# Minibinder variants against the glucose PTS transporter subunit EIIB

The target is the bacterial glucose PTS transporter subunit EIIB: MGNTNNKYKKISQEIVNVIGEDNIDSATHCATRLRLSVTDRKKIDDEKIEEIDEVKGVFYTGGQYQIILGTGIVNNVYDEMSKMYDFENVTKEKMKENKQGRFQKALDC

The starting minibinder is: SEELRQKRIEKYLAILDQWEVLKKQHKFSKKDIKKLDKRAEALKQALKDPEMDLNEVKKGIKRILRLIKRSGVVEEADALKKILDQ

Computed backbone of the complex, before any changes:
């Protein structure tokens, strides 16, 4: 098995399993953080998220559940997540499509 | 209140620095050391962000202290939690 690809797929699955697929409205990322718009923040067990491999911490700020993963790791986790789930703005291709005039700078850290 | 924010940052940094002291004074597993090192560093970096919600950093510190306590370092973790909650 390819450890690198399976690793990020597993991290993505574990994140979604803890948060709940139905609890995630959309996903984006910045240079170091996966950023999730969630319906009910109170349902999320922060400690379980922090136990996931490569996760350095979590914050709920700016109306987003943010998971700190580190520069190269966040891109890989986001890419695997976009392949497995159909959240709004999950894929890199959706970053090119500016729905209703949203700016790409909103994805900066 | 900017003075109060800076005092909170200094307190949180001091608590996070105590992890290095505890790591040298007590026997932790290599797995716990790796995990706690990463978490402490991430919180220190977060404290450099002037827009960071310090209550979120406090929650992260509480989780660090809980893991230290579960590892058997109870009295020191409890002492740091009292300082955190002041």
């Amino acid at each position: 098995m390819g450890n690198t690809n399976n690793k990020y797929k597993k991290i993505s699955q574990e994140i979604v399993n803890v948060i709940g697929e139905d609890n995630i409205d959309s996903a984006t990322h910045c240079a170091t953080r996966l950023r999730l718009s969630v319906t009910d923040r109170k349902k999320i067990d922060d400690e379980k998220i922090e136990e996931i491999d490569e996760v350095k911490g979590v914050f709920y700020t700016g109306g987003q559940y943010q998971i700190i993963l580190g520069t190269g790791i966040v891109n890989n986790v986001y890419d695997e997540m976009s392949k497995m789930y159909d959240f709004e703005n999950v894929t890199k291709e959706k970053m090119k499509e500016n729905k209703q005039g949203r700016f790409q700078k909103a994805l900066d850290c | 209140s900017e003075e109060l924010r800076q005092k909170r940052i200094e307190k949180y940094l001091a608590i996070l620095d105590q992890w290095e002291v505890l790591k040298k004074q007590h026997k932790f597993s290599k797995k716990d050391i790796k995990k706690l090192d990463k978490r402490a560093e991430a919180l220190k970096q977060a404290l450099k962000d002037p827009e960071m919600d310090l209550n979120e950093v406090k929650k992260g510190i509480k989780r660090i202290l809980r893991l230290i306590k579960r590892s058997g370092v109870v009295e020191e973790a409890d002492a740091l939690k009292k300082i955190l909650d002041q």

All structures and changes in binding described here are computed predictions, not measurements.

## The acidic helix and the strand around target Phe59

The first variant puts leucine in place of binder Arg66, a helix 3 residue that forms a salt bridge with target Glu47. Should this mutation be adopted, the target is predicted to be held far more weakly. No reliable binding pose emerges, so the parent sequence stays. Leucine cannot pair with a carboxylate, which suggests that the salt bridge matters.

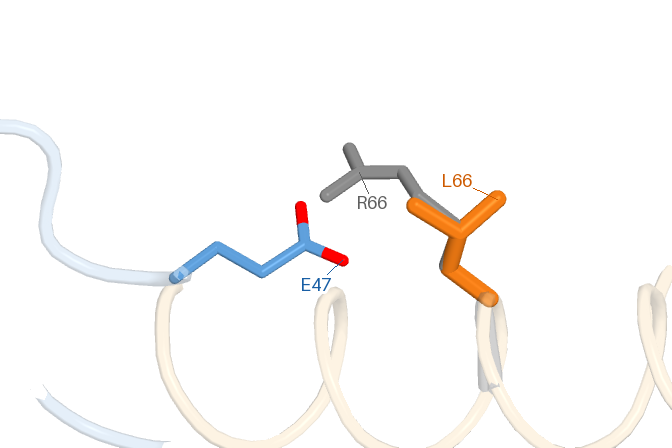
Leucine (orange) in place of Arg66 (gray), overlaid on the parent pose, with target Glu47 (blue). Only one of the repeated predictions is pictured each time, with dashes for its possible hydrogen bonds; the discussion ignores those that don't recur across predictions.

Next come asparagine in place of Arg39 and lysine in place of Arg66, the partner of target Glu47. From helix 2, Arg39 pairs with target Glu50 and Glu51 and hydrogen-bonds to the Glu50 backbone. Swapped into the parent sequence, these mutations severely impair predicted binding, leaving the complex uncertain. Lysine keeps the charge, so the short, neutral asparagine is the likelier culprit, but the effects are not separated.

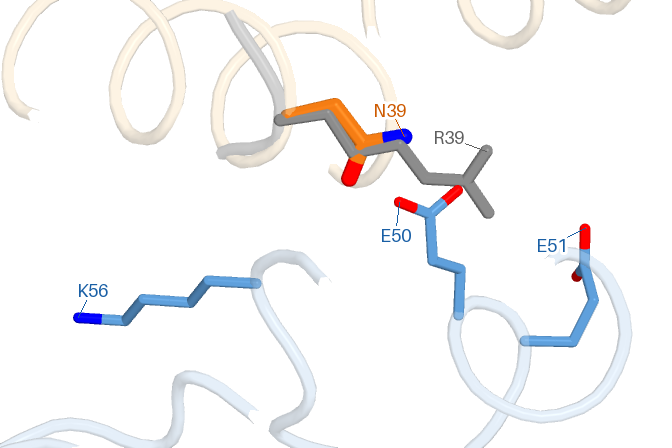
Asparagine in place of Arg39, overlaid on the parent pose, with target Glu50, Glu51 and Lys56.

Binder Met52, in the loop between helices 2 and 3, rests against target Phe59. The variant with tyrosine in place of Met52 is expected to lose much of its affinity. It has no convincing docked arrangement; perhaps a rigid ring cannot fit where flexible methionine does.

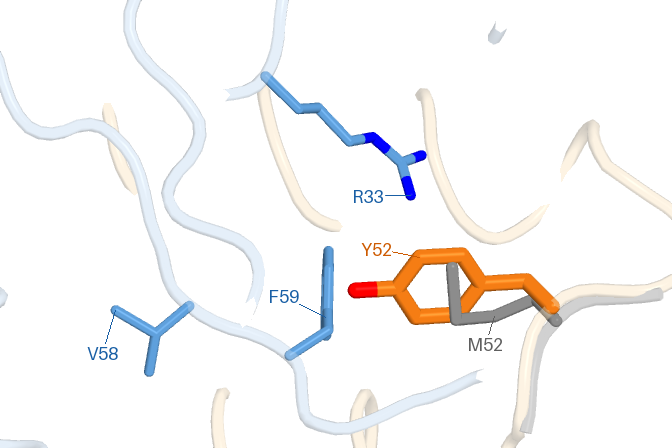
Tyrosine in place of Met52, overlaid on the parent pose, with target Arg33, Val58 and Phe59.

Another variant has threonine in place of Arg39, the partner of target Glu50 and Glu51, and tyrosine in place of Ala42, which sits against target Lys56. The combination is predicted to be strongly unfavorable for binding, and its contacts cannot be assigned with confidence. Lost charge pairing, crowding by tyrosine, or both could be responsible.

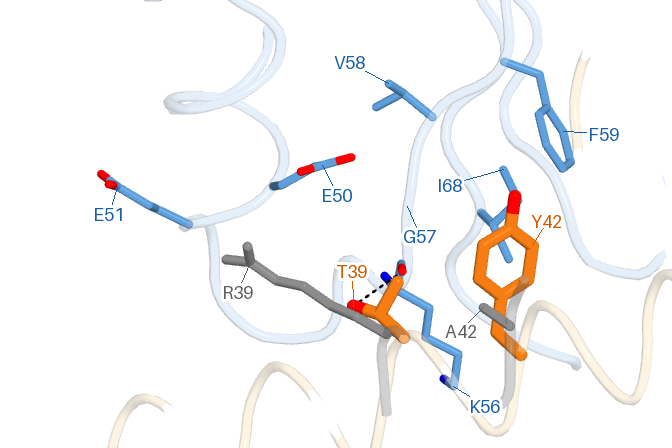
Tyrosine in place of Ala42 and threonine in place of Arg39, with target residues including Glu50, Glu51, Lys56 and Phe59.

On helix 3, binder Glu56 lies against target Phe59 and Tyr60 and hydrogen-bonds to the Tyr60 backbone. Should histidine be adopted in place of Glu56, the modelled hold on the target will be much weaker. No dependable pose results. The ring may be unable to reproduce glutamate's backbone hydrogen bond.

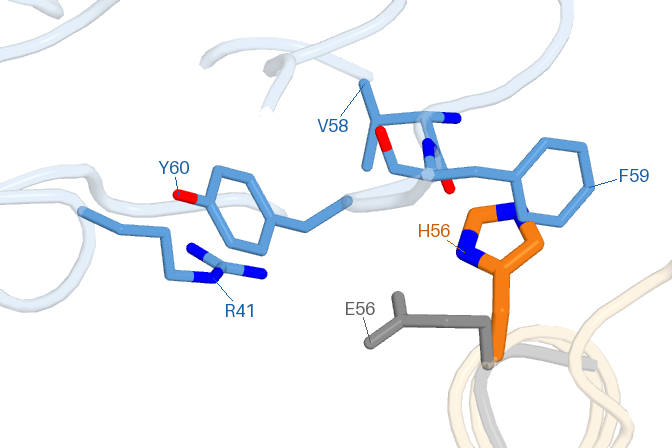
Histidine in place of Glu56, overlaid on the parent pose, with target Arg41, Val58, Phe59 and Tyr60.

## The interface rim and the region around target Lys56

Arginine in place of Lys38 comes together with arginine in place of Val57. Lys38, on helix 2, only grazes target Glu54 and Lys56, while Val57, on helix 3, brushes target Phe59. Introduced into the parent sequence, the pair sharply impairs computed binding, with no trustworthy pose. A bulky charge beside Phe59 may be costly, though either mutation could contribute.

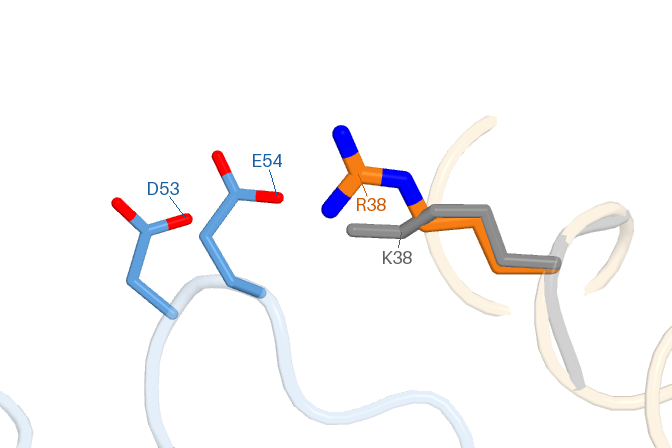
Arginine in place of Lys38, overlaid on the parent pose, with target Asp53 and Glu54.

Binder Lys62, on helix 3, makes no lasting contact with the target. The variant with histidine in place of Lys62 is predicted to gain affinity, and it becomes the parent sequence. Histidine makes no persistent contact either, so the contacts do not explain the gain.

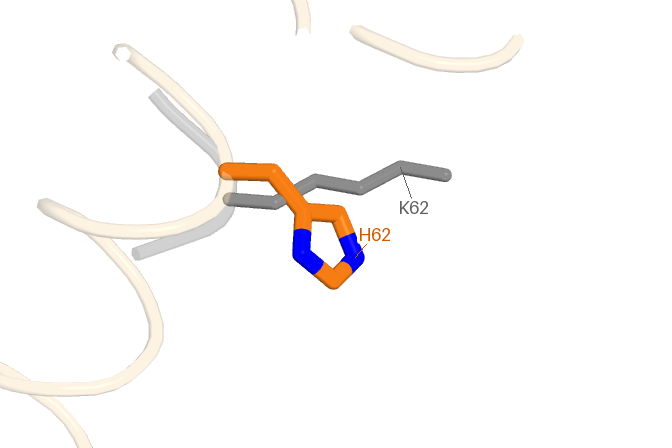
Histidine in place of Lys62, with no target residue near enough to be drawn.

Now aspartate goes in place of Lys38, reversing the charge that skims target Glu54 and Lys56. This mutation is predicted to be strongly favorable for binding and is carried forward. Asp38 settles against target Lys56, and binder Lys35 gains hydrogen bonds to the backbone of target Glu50, Ile52 and Val55. Meanwhile, binder Ala42 loses its packing against target Lys56, and binder Glu56 against target Phe59. An acid probably suits the neighboring target lysine better, letting helix 2 sit where Lys35 can reach the backbone.

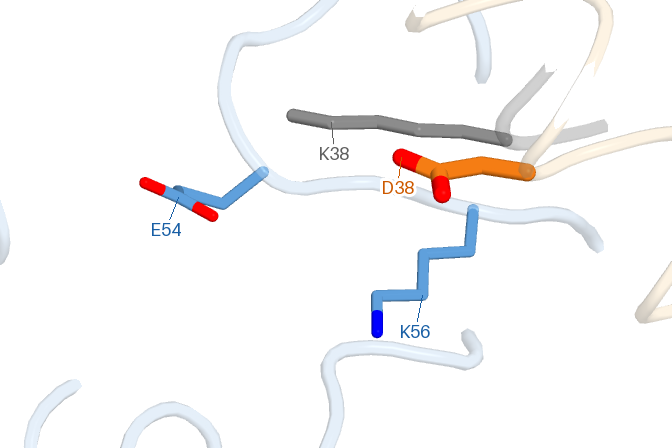
Aspartate in place of Lys38, with target Glu54 and Lys56.

The next variant has arginine in place of Lys35, the residue now bonded to the backbone of target Glu50, Ile52 and Val55. Should it be adopted, the target is expected to be held more weakly. Arg35 loses those bonds and only brushes target Glu51. Lysine's compact ammonium group seems to fit among the backbone carbonyls in a way that the broad, flat guanidinium group does not, despite their equal charge.

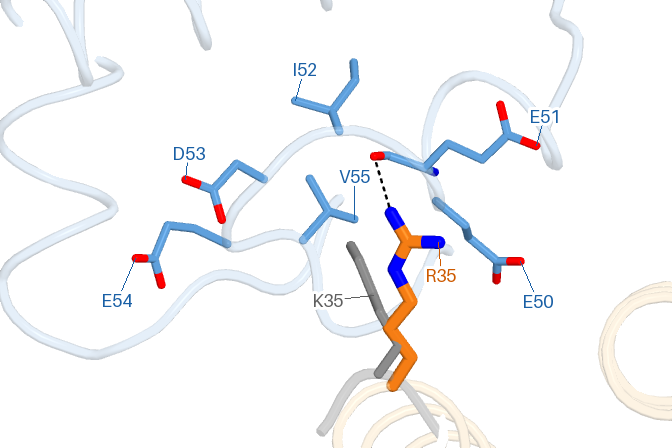
Arginine in place of Lys35, with the target stretch from Glu50 to Val55.

## Polar positions along binder helices 2 and 3

Isoleucine in place of Glu56 is combined with asparagine in place of Arg66. In the current parent sequence, Glu56 pairs with target Arg41 and bonds to the Tyr60 backbone, though it lies near the like-charged target Asp46. Arg66 still pairs with target Glu47. Together, the mutations greatly impair predicted binding, and no clear pose remains. Removing charged anchors from two parts of helix 3 is a plausible cause.

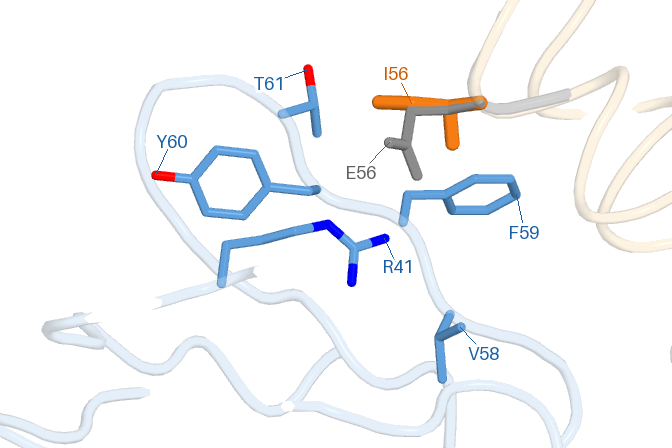
Isoleucine in place of Glu56, overlaid on the parent pose, with target Arg41 and Val58 through Thr61.

Binder Gln45, on helix 2, has no consistent partner on the target. The variant with glutamate in place of Gln45 is expected to keep roughly the affinity of the parent sequence, and it is not retained. Glu45 also finds no partner, so the added charge probably lies too far away to matter.

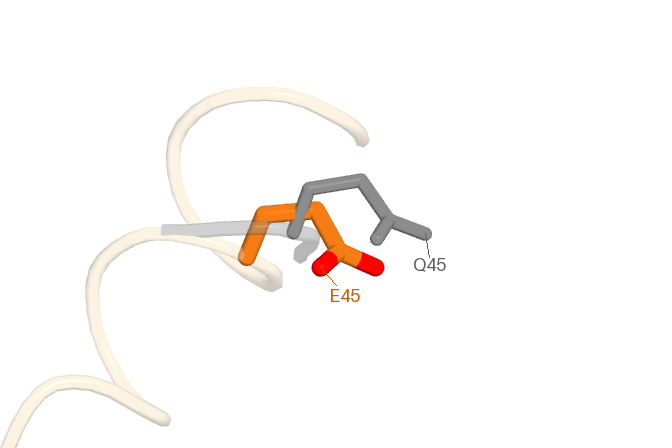
Glutamate in place of Gln45, with no target residue close enough to show.

Valine in place of Lys35 then accompanies lysine in place of Arg70. Lys35 bonds to the target backbone, and Arg70, on helix 3, forms salt bridges with target Glu47 and Glu51. The pair is computed to be unfavorable for binding. Neither new residue keeps a stable contact, although binder Ala42 again meets target Lys56 and binder Glu56 meets target Phe59. That packing apparently cannot make up for the lost polar contacts, and neither mutation can be blamed alone.

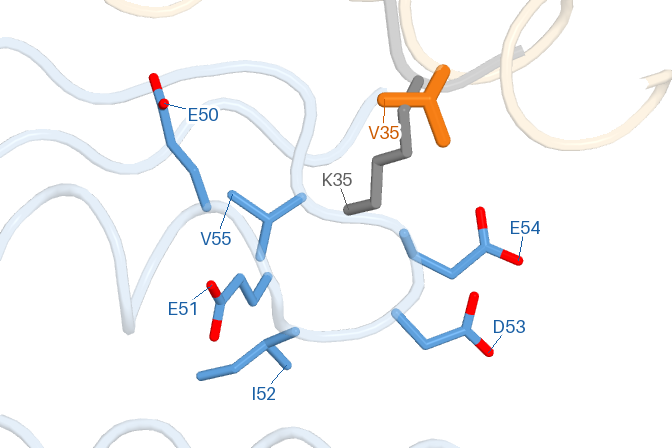
Valine in place of Lys35, with target residues Glu50 through Val55.

Arginine in place of Asp38 puts a positive charge back at the position that rests against target Lys56. Should this be adopted, the predicted hold on the target will weaken. Arg38 makes a salt bridge with target Glu54, and the packing of binder Ala42 and Glu56 returns, but binder Lys35 loses its backbone hydrogen bonds. Of the residues tried at position 38, only aspartate supports those bonds, which appear to be worth more than the new salt bridge.

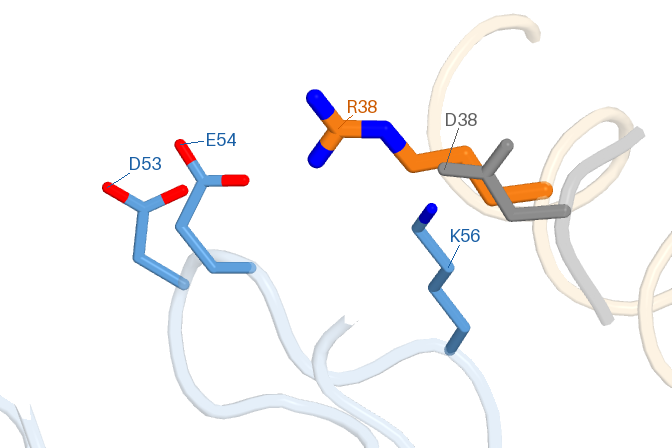
Arginine in place of Asp38, with target Asp53, Glu54 and Lys56.

Next is tryptophan in place of Arg39, which grips target Glu50 through packing, a salt bridge and a backbone hydrogen bond. Swapped into the parent sequence, it badly impairs modelled binding. Trp39 lies against target Glu50 and Lys56 but makes neither polar interaction. Salt bridges also disappear between binder Glu56 and target Arg41, and between binder Arg63 and target Asp46, suggesting that the bulky ring disturbs how helix 3 sits as well.

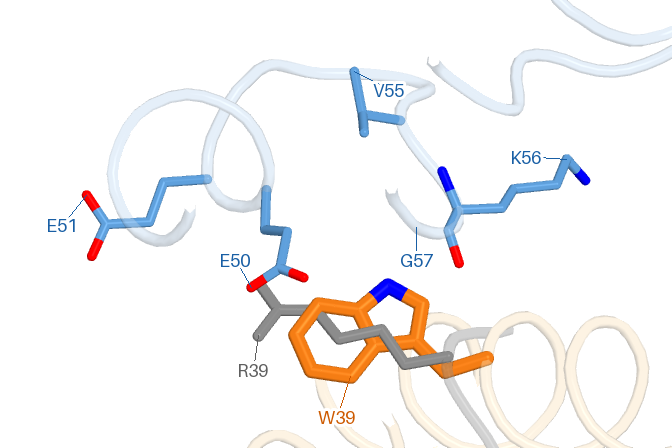
Tryptophan in place of Arg39, with target Glu50, Glu51, Val55, Lys56 and Gly57.

## Around target Phe59, Glu47 and Asp46

Binder Leu4, on helix 1, has no regular target contact, whereas Leu43, on helix 2, leans on target Phe59. The variant with alanine in place of Leu4 and serine in place of Leu43 is predicted to gain affinity, and both mutations join the parent sequence. Ala4 remains out of contact and Ser43 only grazes Phe59. The contacts offer no explanation, and the credit cannot be divided between the mutations.

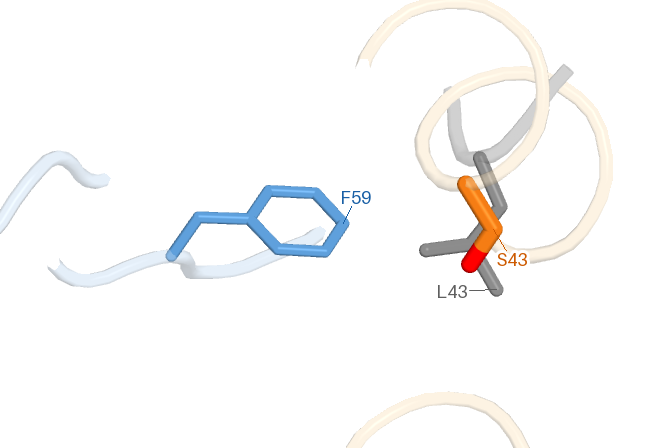
Serine in place of Leu43, with target Phe59.

Alanine in place of Val57, which lightly touches target Phe59, is paired with glutamate in place of Arg66, the partner of target Glu47. These mutations are predicted to be unfavorable for binding. Ala57 keeps the light touch, but Glu66 has no stable contact. Losing the salt bridge and putting an acid near Glu47 is the likelier cause, consistent with the earlier leucine variant at position 66.

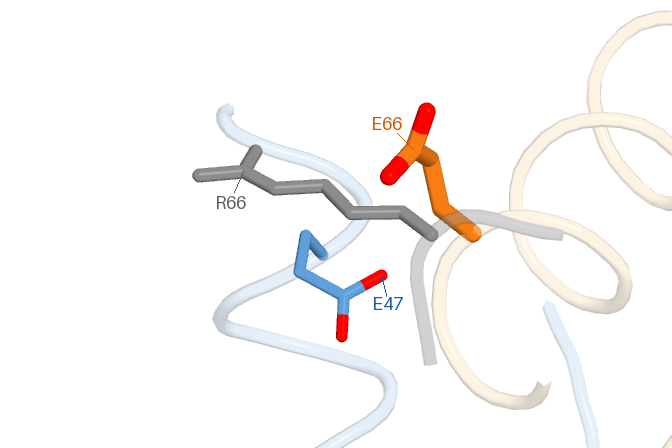
Glutamate in place of Arg66, with target Glu47.

Phenylalanine in place of Glu56 comes with histidine in place of Arg63. Glu56 engages target Arg41 and Tyr60, while Arg63, also on helix 3, lies across target Asp46, Glu47 and Glu50, forming salt bridges with Asp46 and Glu50. Should both be adopted, the target is expected to be held more weakly.

Phe56 packs broadly against target Arg41, Asp46, Val58, Phe59, Tyr60 and Tyr65, while His63 touches only target Glu50. Binder Arg39 gains contacts with the target's Val55 backbone and Lys56, and binder Asp49 hydrogen-bonds to target Thr61. However, the salt bridges at both mutated positions vanish, as do the backbone bonds from binder positions 35 and 56. The wider packing seems a poor trade for these polar interactions.

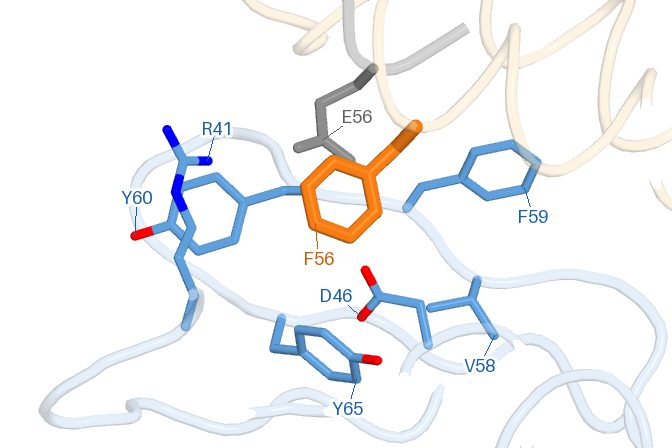
Phenylalanine in place of Glu56, with target Arg41, Asp46, Val58, Phe59, Tyr60 and Tyr65.

## The whole interface

The best design carries alanine in place of Leu4, aspartate in place of Lys38, serine in place of Leu43 and histidine in place of Lys62. It is predicted to bind far better than the starting minibinder, and its interface is modelled with confidence.

Its sequence is: SEEARQKRIEKYLAILDQWEVLKKQHKFSKKDIKKLDDRAEASKQALKDPEMDLNEVKKGIHRILRLIKRSGVVEEADALKKILDQ

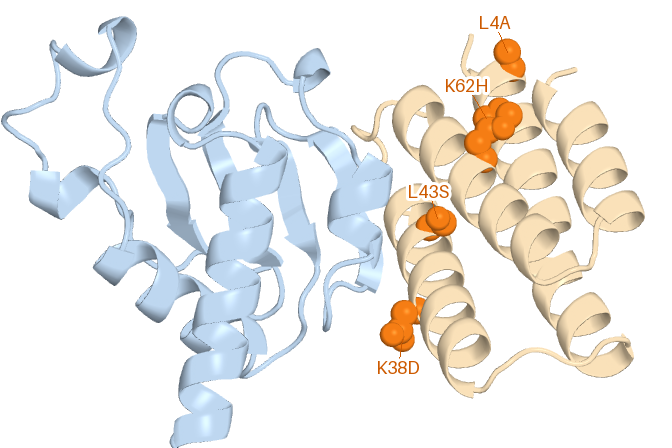
The final complex, with the target in pale blue, the binder in pale orange and the side chains that differ from the start as orange spheres.

The predictions favor a binder that matches this target's charges locally and hydrogen-bonds to its exposed backbone. On helix 2, that means lysine at position 35 for the backbone of target Glu50, Ile52 and Val55, and arginine at 39 for target Glu50. It also means aspartate at 38, which forms a salt bridge with target Lys56 in the final model. On helix 3, they favor glutamate at 56 for target Arg41 and the Tyr60 backbone, arginine at 63 for target Asp46 and Glu50, and arginine at 66 for target Glu47. The case for Arg63 rests on its contacts and a paired mutation.

Modest packing appears sufficient at target Phe59, where binder Ala46 and Met52 make contact and leucine at 43 can be spared. The predictions argue against aromatic replacements at binder positions 39, 52 and 56, a positive charge at 38, and removing the arginines that face the acidic helix. They also caution against treating lysine and arginine as interchangeable at position 35, where shape appears to matter as well as charge.